The target is the glycine cleavage system H protein from Bordetella avium.

Target sequence: MSLPTDRKYTTSHEWVKAEGDVFVVGITENAQDQLGDLVFVGDVSVGANLKAGETAGVVESVKAASDIYAPVDGVIVAFNDELEANPNLINESAFTAWIFKIKPLNAADADKLLDAAGYEAVANG

Starting nanobody, numbered sequentially along the chain, as is the target: QVQLQESGGGLVQAGGSLRLSCAASGSITSKYVLGWYRQAPGKQRELVAVIFIGNSMYADSVKGRFTISRDNAKNTVYLQMDSLRPEDTAVYYCNALDVYGKLENYWGQGTQVTVSS

The predicted pose of the binder on its target:
């Protein structure tokens, strides 16, 4: 199973999984593969109010830096502290190594996101 | 463990104002995401306003008319509702989410707001 079907996806390569009243967000296997070995994950401000598409944080590899975007309107409620010391956890298991949690303003906004099939089309395009 | 109780609901004419209060039985600290939700008959409960670490966010339908605030000394969360419309009619619920624990939610019992034309 290459793409989990228990979550939604963005065109900017985030995955989004519901956990109670919050959305757990990470980057896809495709995204971590394109970036290479990660050396920094951060700039996630717990308490920040974000609109969908605004920068929620940054991932950096030895060759590139990329923004991580808020998938929905909401407030950042958690950052995964393990990634400060061990950013490579994302390279090891991108679909387990979540980066931040966001409390959505409207939980139904997840319905606007891509399912696995829809994301696979974007990733291949 | 937080117990929440809403008050301040009632009947008001369109264009009027109400201020809802949510009293907490425990200490409200910066570790709680505090919010107001509403549920109209036959509709899903929706988030109206949220406040966390001094920052507030509002549903588009209430932006500019509603203001959420907190008073930690009084253990109280407020929702000031101005320029009320009939479509604001709903039961309003206070919510606290513990973001440093197991993401546990605490809910109040709700207070009815009815806006007549």
């Amino acid at each position: 199973m290459s793409l989990p079907t228990d979550r939604k996806y963005t065109t900017s390569h985030e995955w989004v999984k519901a956990e109670g009243d919050v959305f757990v967000v990470g980057i896809t296997e495709n995204a971590q593969d394109q970036l290479g070995d990660l050396v920094f994950v951060g700039d996630v401000s717990v308490g920040a109010n974000l609109k969908a598409g605004e920068t929620a944080g940054v991932v950096e590899s030895v060759k590139a830096a990329s923004d991580i975007y808020a998938p929905v309107d909401g407030v950042i409620v958690a950052f995964n502290d393990e990634l400060e010391a061990n950013p490579n956890l994302i390279n090891e298991s991108a679909f387990t190594a979540w980066i931040f949690k966001i409390k959505p303003l409207n939980a139904a906004d997840a319905d606007k996101l891509l399912d696995a099939a829809g994301y696979e089309a974007v990733a291949n395009g | 463990q937080v117990q929440l109780q809403e008050s301040g609901g009632g009947l008001v004419q369109a264009g009027g104002s109400l201020r809802l209060s949510c009293a907490a039985s425990g200490s409200i600290t910066s570790k709680y995401v505090l919010g107001w939700y509403r549920q109209a008959p036959g509709k899903q409960r929706e988030l109206v306003a949220v406040i966390f670490i001094g920052n507030s966010m509002y549903a588009d339908s209430v932006k500019g008319r509603f203001t959420i605030s907190r008073d930690n000394a009084k253990n109280t969360v407020y929702l000031q509702m101005d320029s009320l419309r009939p479509e604001d009619t709903a039961v309003y619920y206070c919510n606290a989410l513990d973001v440093y624990g197991k993401l546990e939610n605490y809910w109040g019992q709700g207070t009815q707001v009815t806006v007549s034309s």

None of these binders has been made or tested, and every structure and binding effect described here is a prediction.

Do I53->L and K102->D make the nanobody less effective at binding? I53, in CDR2, rests against the target's V46, while K102, in CDR3, has no lasting contact. No, the variant is predicted to be more effective, and it becomes the template, the design on which further changes are made. L53 reaches both V46 and G47, and D102 remains out of contact. Leucine's branching may suit this nonpolar patch better, although the charge reversal could also contribute.

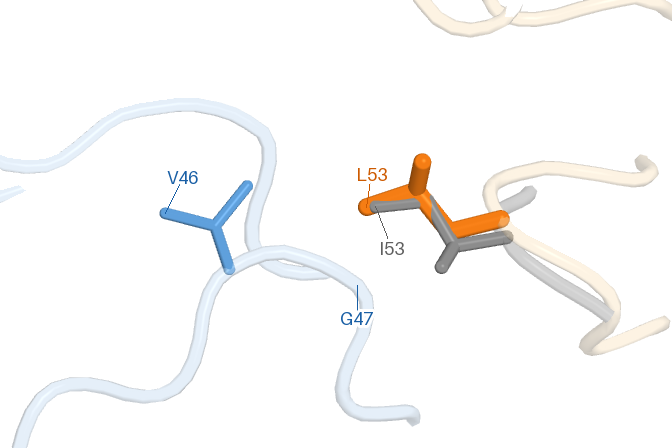
I53->L beside the target's V46 and G47, with the old side chain in gray, the new one in orange and target residues in blue. Throughout, dashed lines are the polar contacts of just the one model drawn; the text follows the consensus of the predictions, so the two can differ.

Which way does binding move with F52->L and N105->S? F52, in CDR2, covers the target's V46, G47, V75 and V77, and N105, in CDR3, hydrogen-bonds to its D21. Predicted binding goes down, so the template stays. S105 keeps the hydrogen bond, but L52 reaches only V77, and neighboring L53 loses V46. New contacts form elsewhere, yet they apparently cannot replace a broad ring lying across several valines.

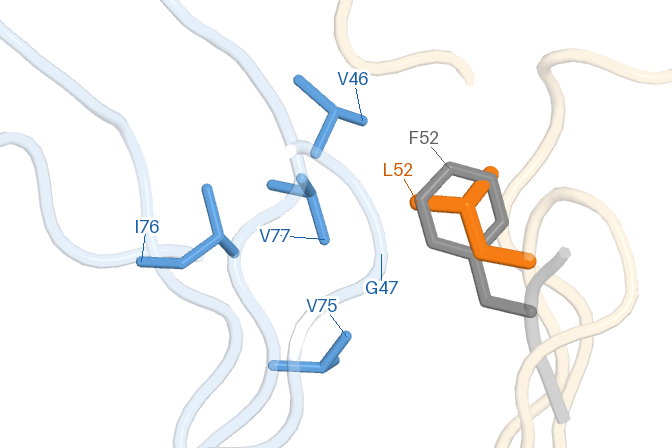
F52->L with the target's V46, G47, V75, I76 and V77.

What do K31->F and Y100->S do to binding? K31, in CDR1, has no steady partner, and Y100, in CDR3, only grazes the target's V46. Nothing notable: predicted binding holds steady, and neither change is adopted. Neither new residue settles against the target, which suggests that these side chains matter little to the interface.

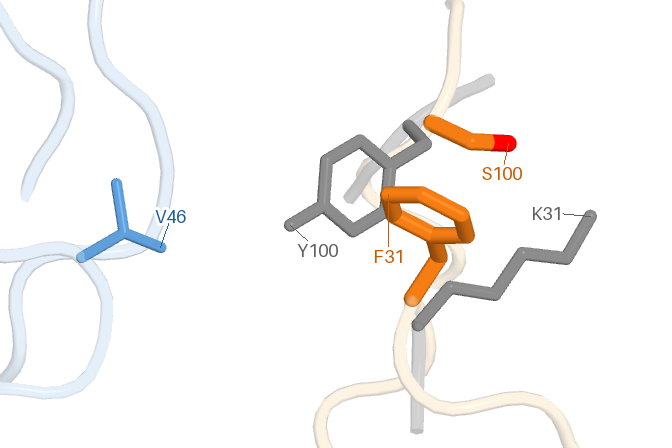
Y100->S and K31->F, with the target's V46.

Is L103->F affinity-enhancing, affinity-reducing or neutral? The binder's L103, in CDR3, lies against the target's E19 and V22. The prediction is affinity-enhancing, and this variant becomes the template. F103 gives up E19 but spans V22, V77 and K101. Since this is the only change, the credit is its own. The ring probably fits well between two valines and the hydrocarbon stem of a lysine.

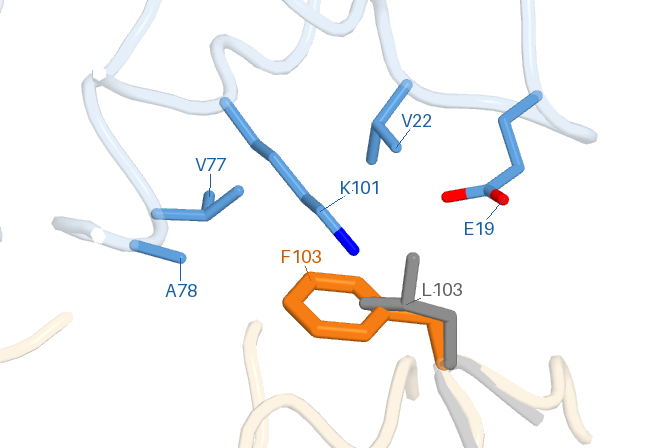
L103->F among the target's E19, V22, V77, A78 and K101.

Do Y100->S, F103->L and N105->D leave the binder less effective? In the template, Y100 has no steady contact, F103 spans the target's V22, V77 and K101, and N105 hydrogen-bonds to D21. Yes, it is predicted to be less effective, and the changes are dropped. L103 touches only K101, while D105 replaces a hydrogen bond with a negative charge next to the negative D21. Both plausibly hurt, and we already know that the model prefers phenylalanine to leucine at 103.

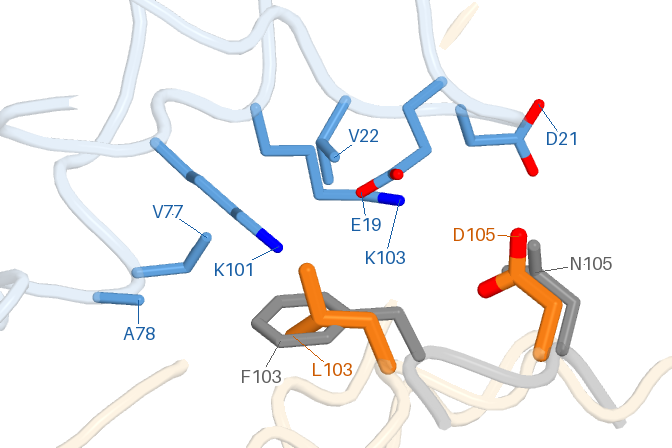
F103->L and N105->D, with target residues including D21, V22, V77 and K101.

In which direction does Y58->N shift binding? Y58, in CDR2, just brushes the target's L105. There is no clear shift in the prediction, and the template keeps its tyrosine. N58 brushes L105 in the same way, so the ring seems to add little. The binder's M57 loses contact with the target's D73, with no evident cost.

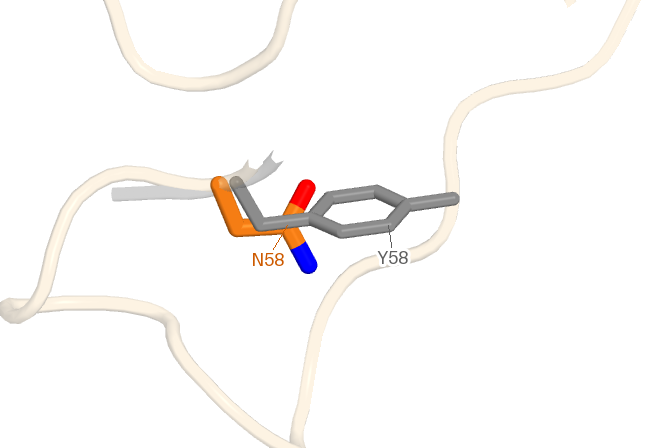
Y58->N, with no target residue near enough to be drawn.

What happens to binding with N95->S, F103->N and N105->D? The binder's N95, at the base of CDR3, scarcely reaches the target's K103; F103 sits on V22, V77 and K101; and N105 bonds to D21. Predicted binding weakens sharply, and the variant is set aside. It has no reliable modelled pose, so we cannot read new contacts. A small polar residue at 103 would likely leave the valines uncovered, and D105 would again face a like charge, but their shares cannot be separated.

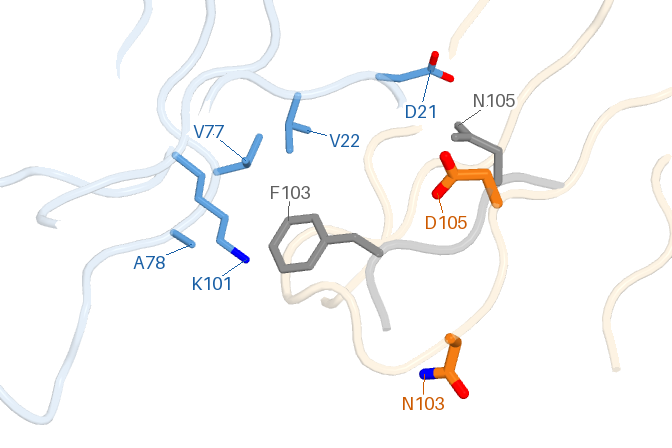
F103->N and N105->D, laid onto the template's pose beside the target's D21, V22, V77, A78 and K101.

How would you classify N55->Q with S56->L: enhancing, reducing or neutral? In CDR2, N55 hydrogen-bonds to the backbone of the target's G47, and S56 makes a backbone hydrogen bond with N49. The pair is predicted to reduce affinity greatly and is not kept. L56 preserves the backbone bond, but Q55 merely leans on G47. Glutamine carries the same amide one carbon farther out, which may spoil the bond's geometry. The bulk of leucine could also play a part.

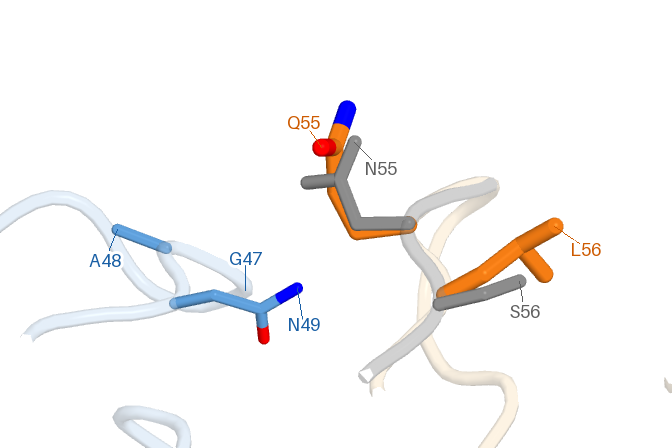
N55->Q and S56->L beside the target's G47, A48 and N49.

Is the binder less effective with L53->A, N95->D and V99->F? L53 lies on the target's V46 and G47, N95 is at the fringe of its K103, and V99, in CDR3, touches V77. Yes, far less effective by prediction, so the template stands. The model cannot place this variant with confidence. Alanine may be too short to cover V46, and phenylalanine may crowd V77, but none of the three changes is tested alone.

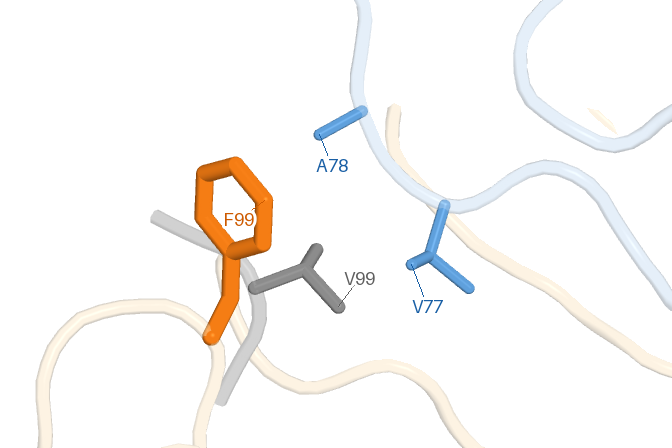
V99->F near the target's V77 and A78.

Does binding go up, go down or stay level with F52->Y, L53->Y and Y58->L? F52 and L53 share the target's V46 and G47, F52 also reaches V75 and V77, and Y58 skims L105. Predicted binding falls steeply, and the changes are discarded. No dependable pose emerges. Since position 58 tolerated asparagine, suspicion falls on the two new tyrosines, which would bring hydroxyl groups and extra bulk to a nonpolar patch.

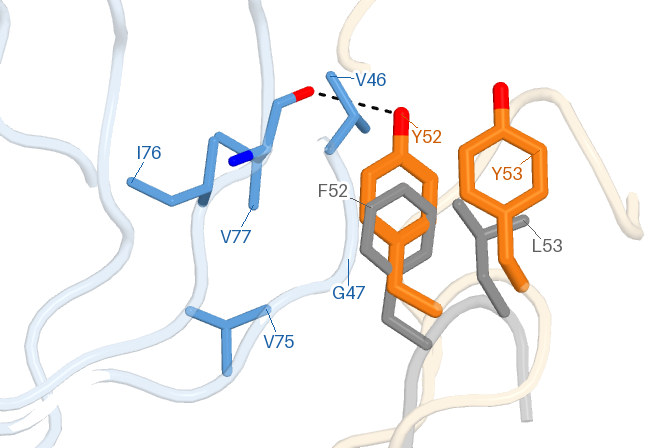
F52->Y and L53->Y with the target's V46, G47, V75, I76 and V77.

What is the effect of F52->L, A59->W and N105->Y? F52 covers the patch around the target's V46 and V77, A59 in CDR2 hardly touches the target's L105, and the binder's N105 bonds to D21. Binding is predicted to weaken greatly, and we keep the template. The pose is too uncertain to give contacts. Leucine at 52 covered less surface earlier, and the two large rings may not fit where small residues stood.

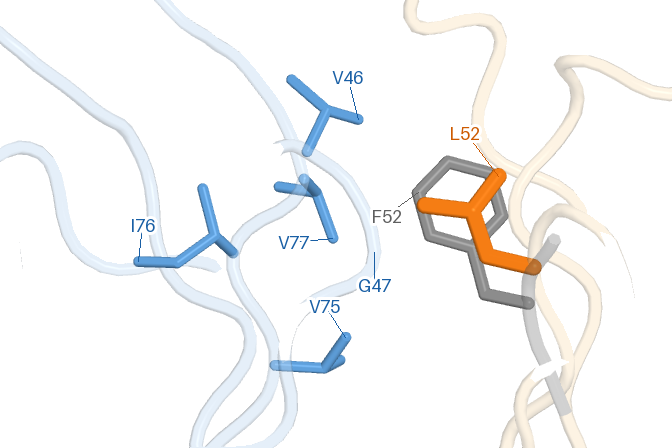
F52->L shown against the target's V46, G47, V75, I76 and V77.

Would you call A59->Y with F103->Y enhancing, reducing or neutral? A59 lies at the margin of the target's L105, and F103 contacts V22, V77 and K101. It is strongly affinity-reducing in the prediction and is not carried forward. Y103 gains a hydrogen bond to K101 but loses V77, while Y59 still only skims L105. The hydroxyl may draw the ring off its nonpolar seat, or position 59 may lack room for tyrosine. An added hydrogen bond does not guarantee a better design.

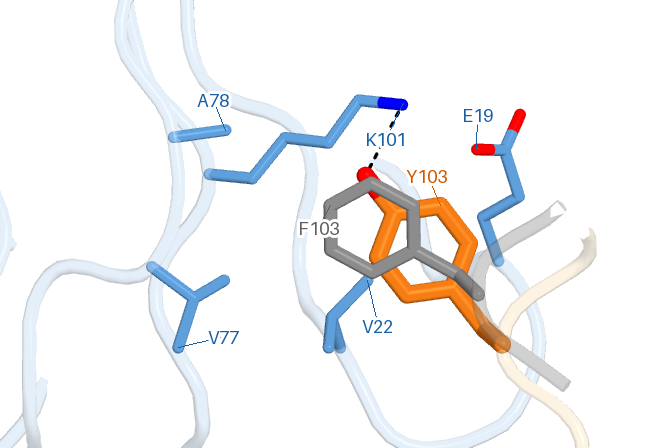
F103->Y among the target's E19, V22, V77, A78 and K101.

Do V33->D and M57->N make binding less effective? V33, in CDR1, presses on the target's V77 and K103, and M57, in CDR2, stretches across N49, D73, G74 and L105. Yes, predicted binding is much poorer, and the template is unchanged. The model finds no convincing pose. Both changes swap a hydrophobic contact for a polar group, and burying aspartate against V77 would probably be costly even with a lysine nearby.

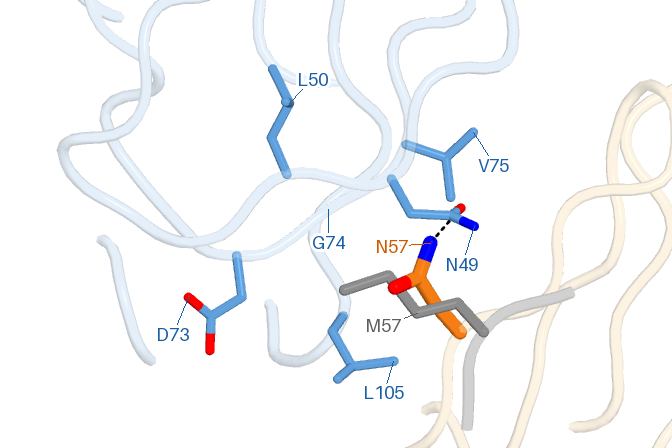
M57->N with the target's N49, L50, D73, G74, V75 and L105.

Where does binding go with K31->N, V50->A and Y100->S? None of these binder residues, in CDR1, CDR2 and CDR3 respectively, has a steady contact with the target. Predicted binding goes up, and this variant becomes the template. The new residues make no steady contacts either, although M57 gains the target's V75 and releases N49 and D73. A smaller residue at 50 might let CDR2 settle differently, but similar M57 shifts appeared in poorer variants, so the contacts do not explain the gain.

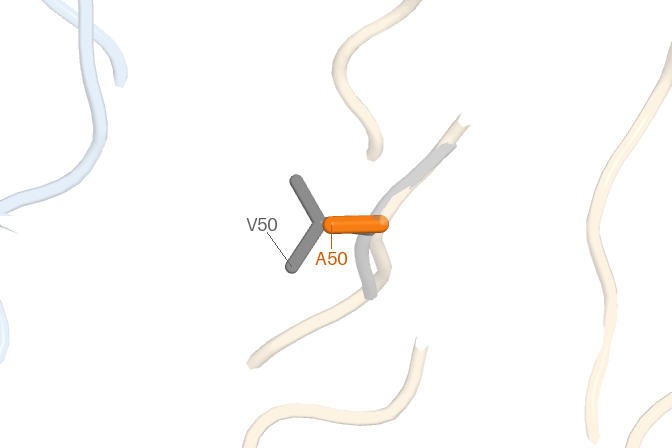
V50->A, with no target residue close enough to appear.

What do A59->F and F103->W do to binding? A59 still has only a glancing contact with the target's L105, and F103 rests on V22, V77 and K101. They weaken predicted binding greatly, and neither is retained. Yet F59 now packs against L105, and W103 adds A78 to the three existing partners. The contacts alone do not account for this. Either ring may be too large, and every variant with an aromatic residue at 59 has fared badly, though always alongside other changes.

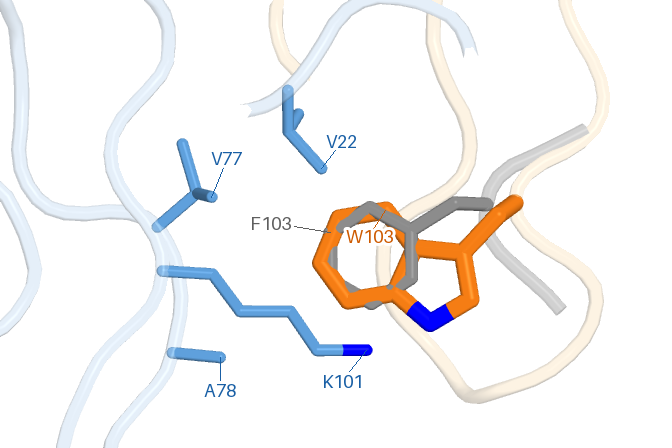
F103->W with the target's V22, V77, A78 and K101.

Is Y58->P enhancing, reducing or neutral? Y58 makes only its faint contact with the target's L105. It is predicted to reduce affinity, so tyrosine stays. P58 keeps that faint contact, M57 regains the target's N49, and the binder's D60 forms a salt bridge with K51 while approaching the like charge of D73. Because asparagine was tolerated here, the likelier cause is the backbone: proline restricts its shape and removes an amide hydrogen.

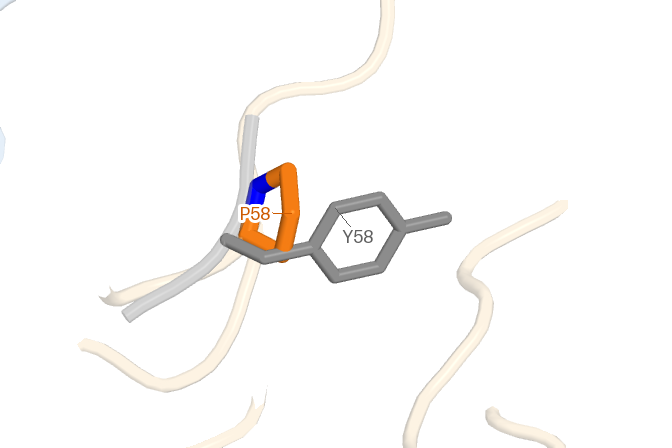
Y58->P, with no target residue within drawing range.

The best design carries K31->N, V50->A, I53->L, Y100->S, K102->D and L103->F. It is predicted to bind far better than the starting nanobody, with moderate confidence in the modelled interface.

Its sequence is: QVQLQESGGGLVQAGGSLRLSCAASGSITSNYVLGWYRQAPGKQRELVAAIFLGNSMYADSVKGRFTISRDNAKNTVYLQMDSLRPEDTAVYYCNALDVSGDFENYWGQGTQVTVSS

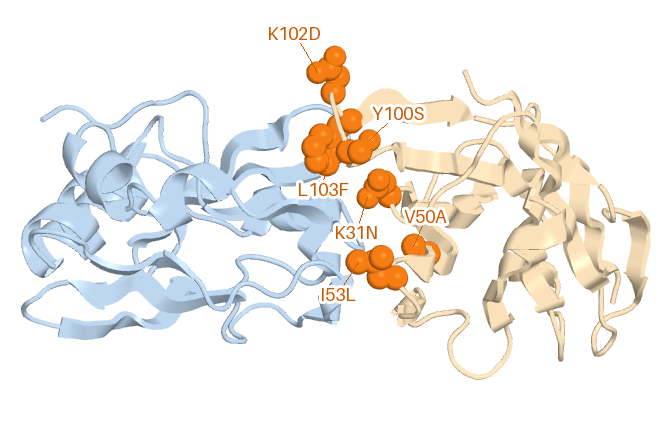
The whole final complex, with the target in pale blue, the binder in pale orange and the side chains that differ from the start as orange spheres.

So what does this target want from a binder? The predictions favor well-fitted hydrophobic side chains over its valines: F52 and L53 on the target's V46 and G47, F52 and V99 on V77, and F103 across V22, V77 and K101. Phenylalanine at 103 has the most direct support. The binder's M57 covers the target's G74, V75 and L105, with framework L47 also on L105, while V33 rests on the target's K103.

Around this core, the predictions favor keeping the hydrogen bonds from the binder's N55 to the G47 backbone, S56 to N49, Y37 to K103 and N105 to D21. Binder positions 31 and 100 appear tolerant. The predictions argue against proline at 58 and, less firmly because the changes came in groups, against shrinking the hydrophobic anchors or making them polar, putting larger rings at 52, 53, 99 or 103, placing aromatics at 59, lengthening the side chains at 55 and 56, and setting a negative charge beside the target's D21.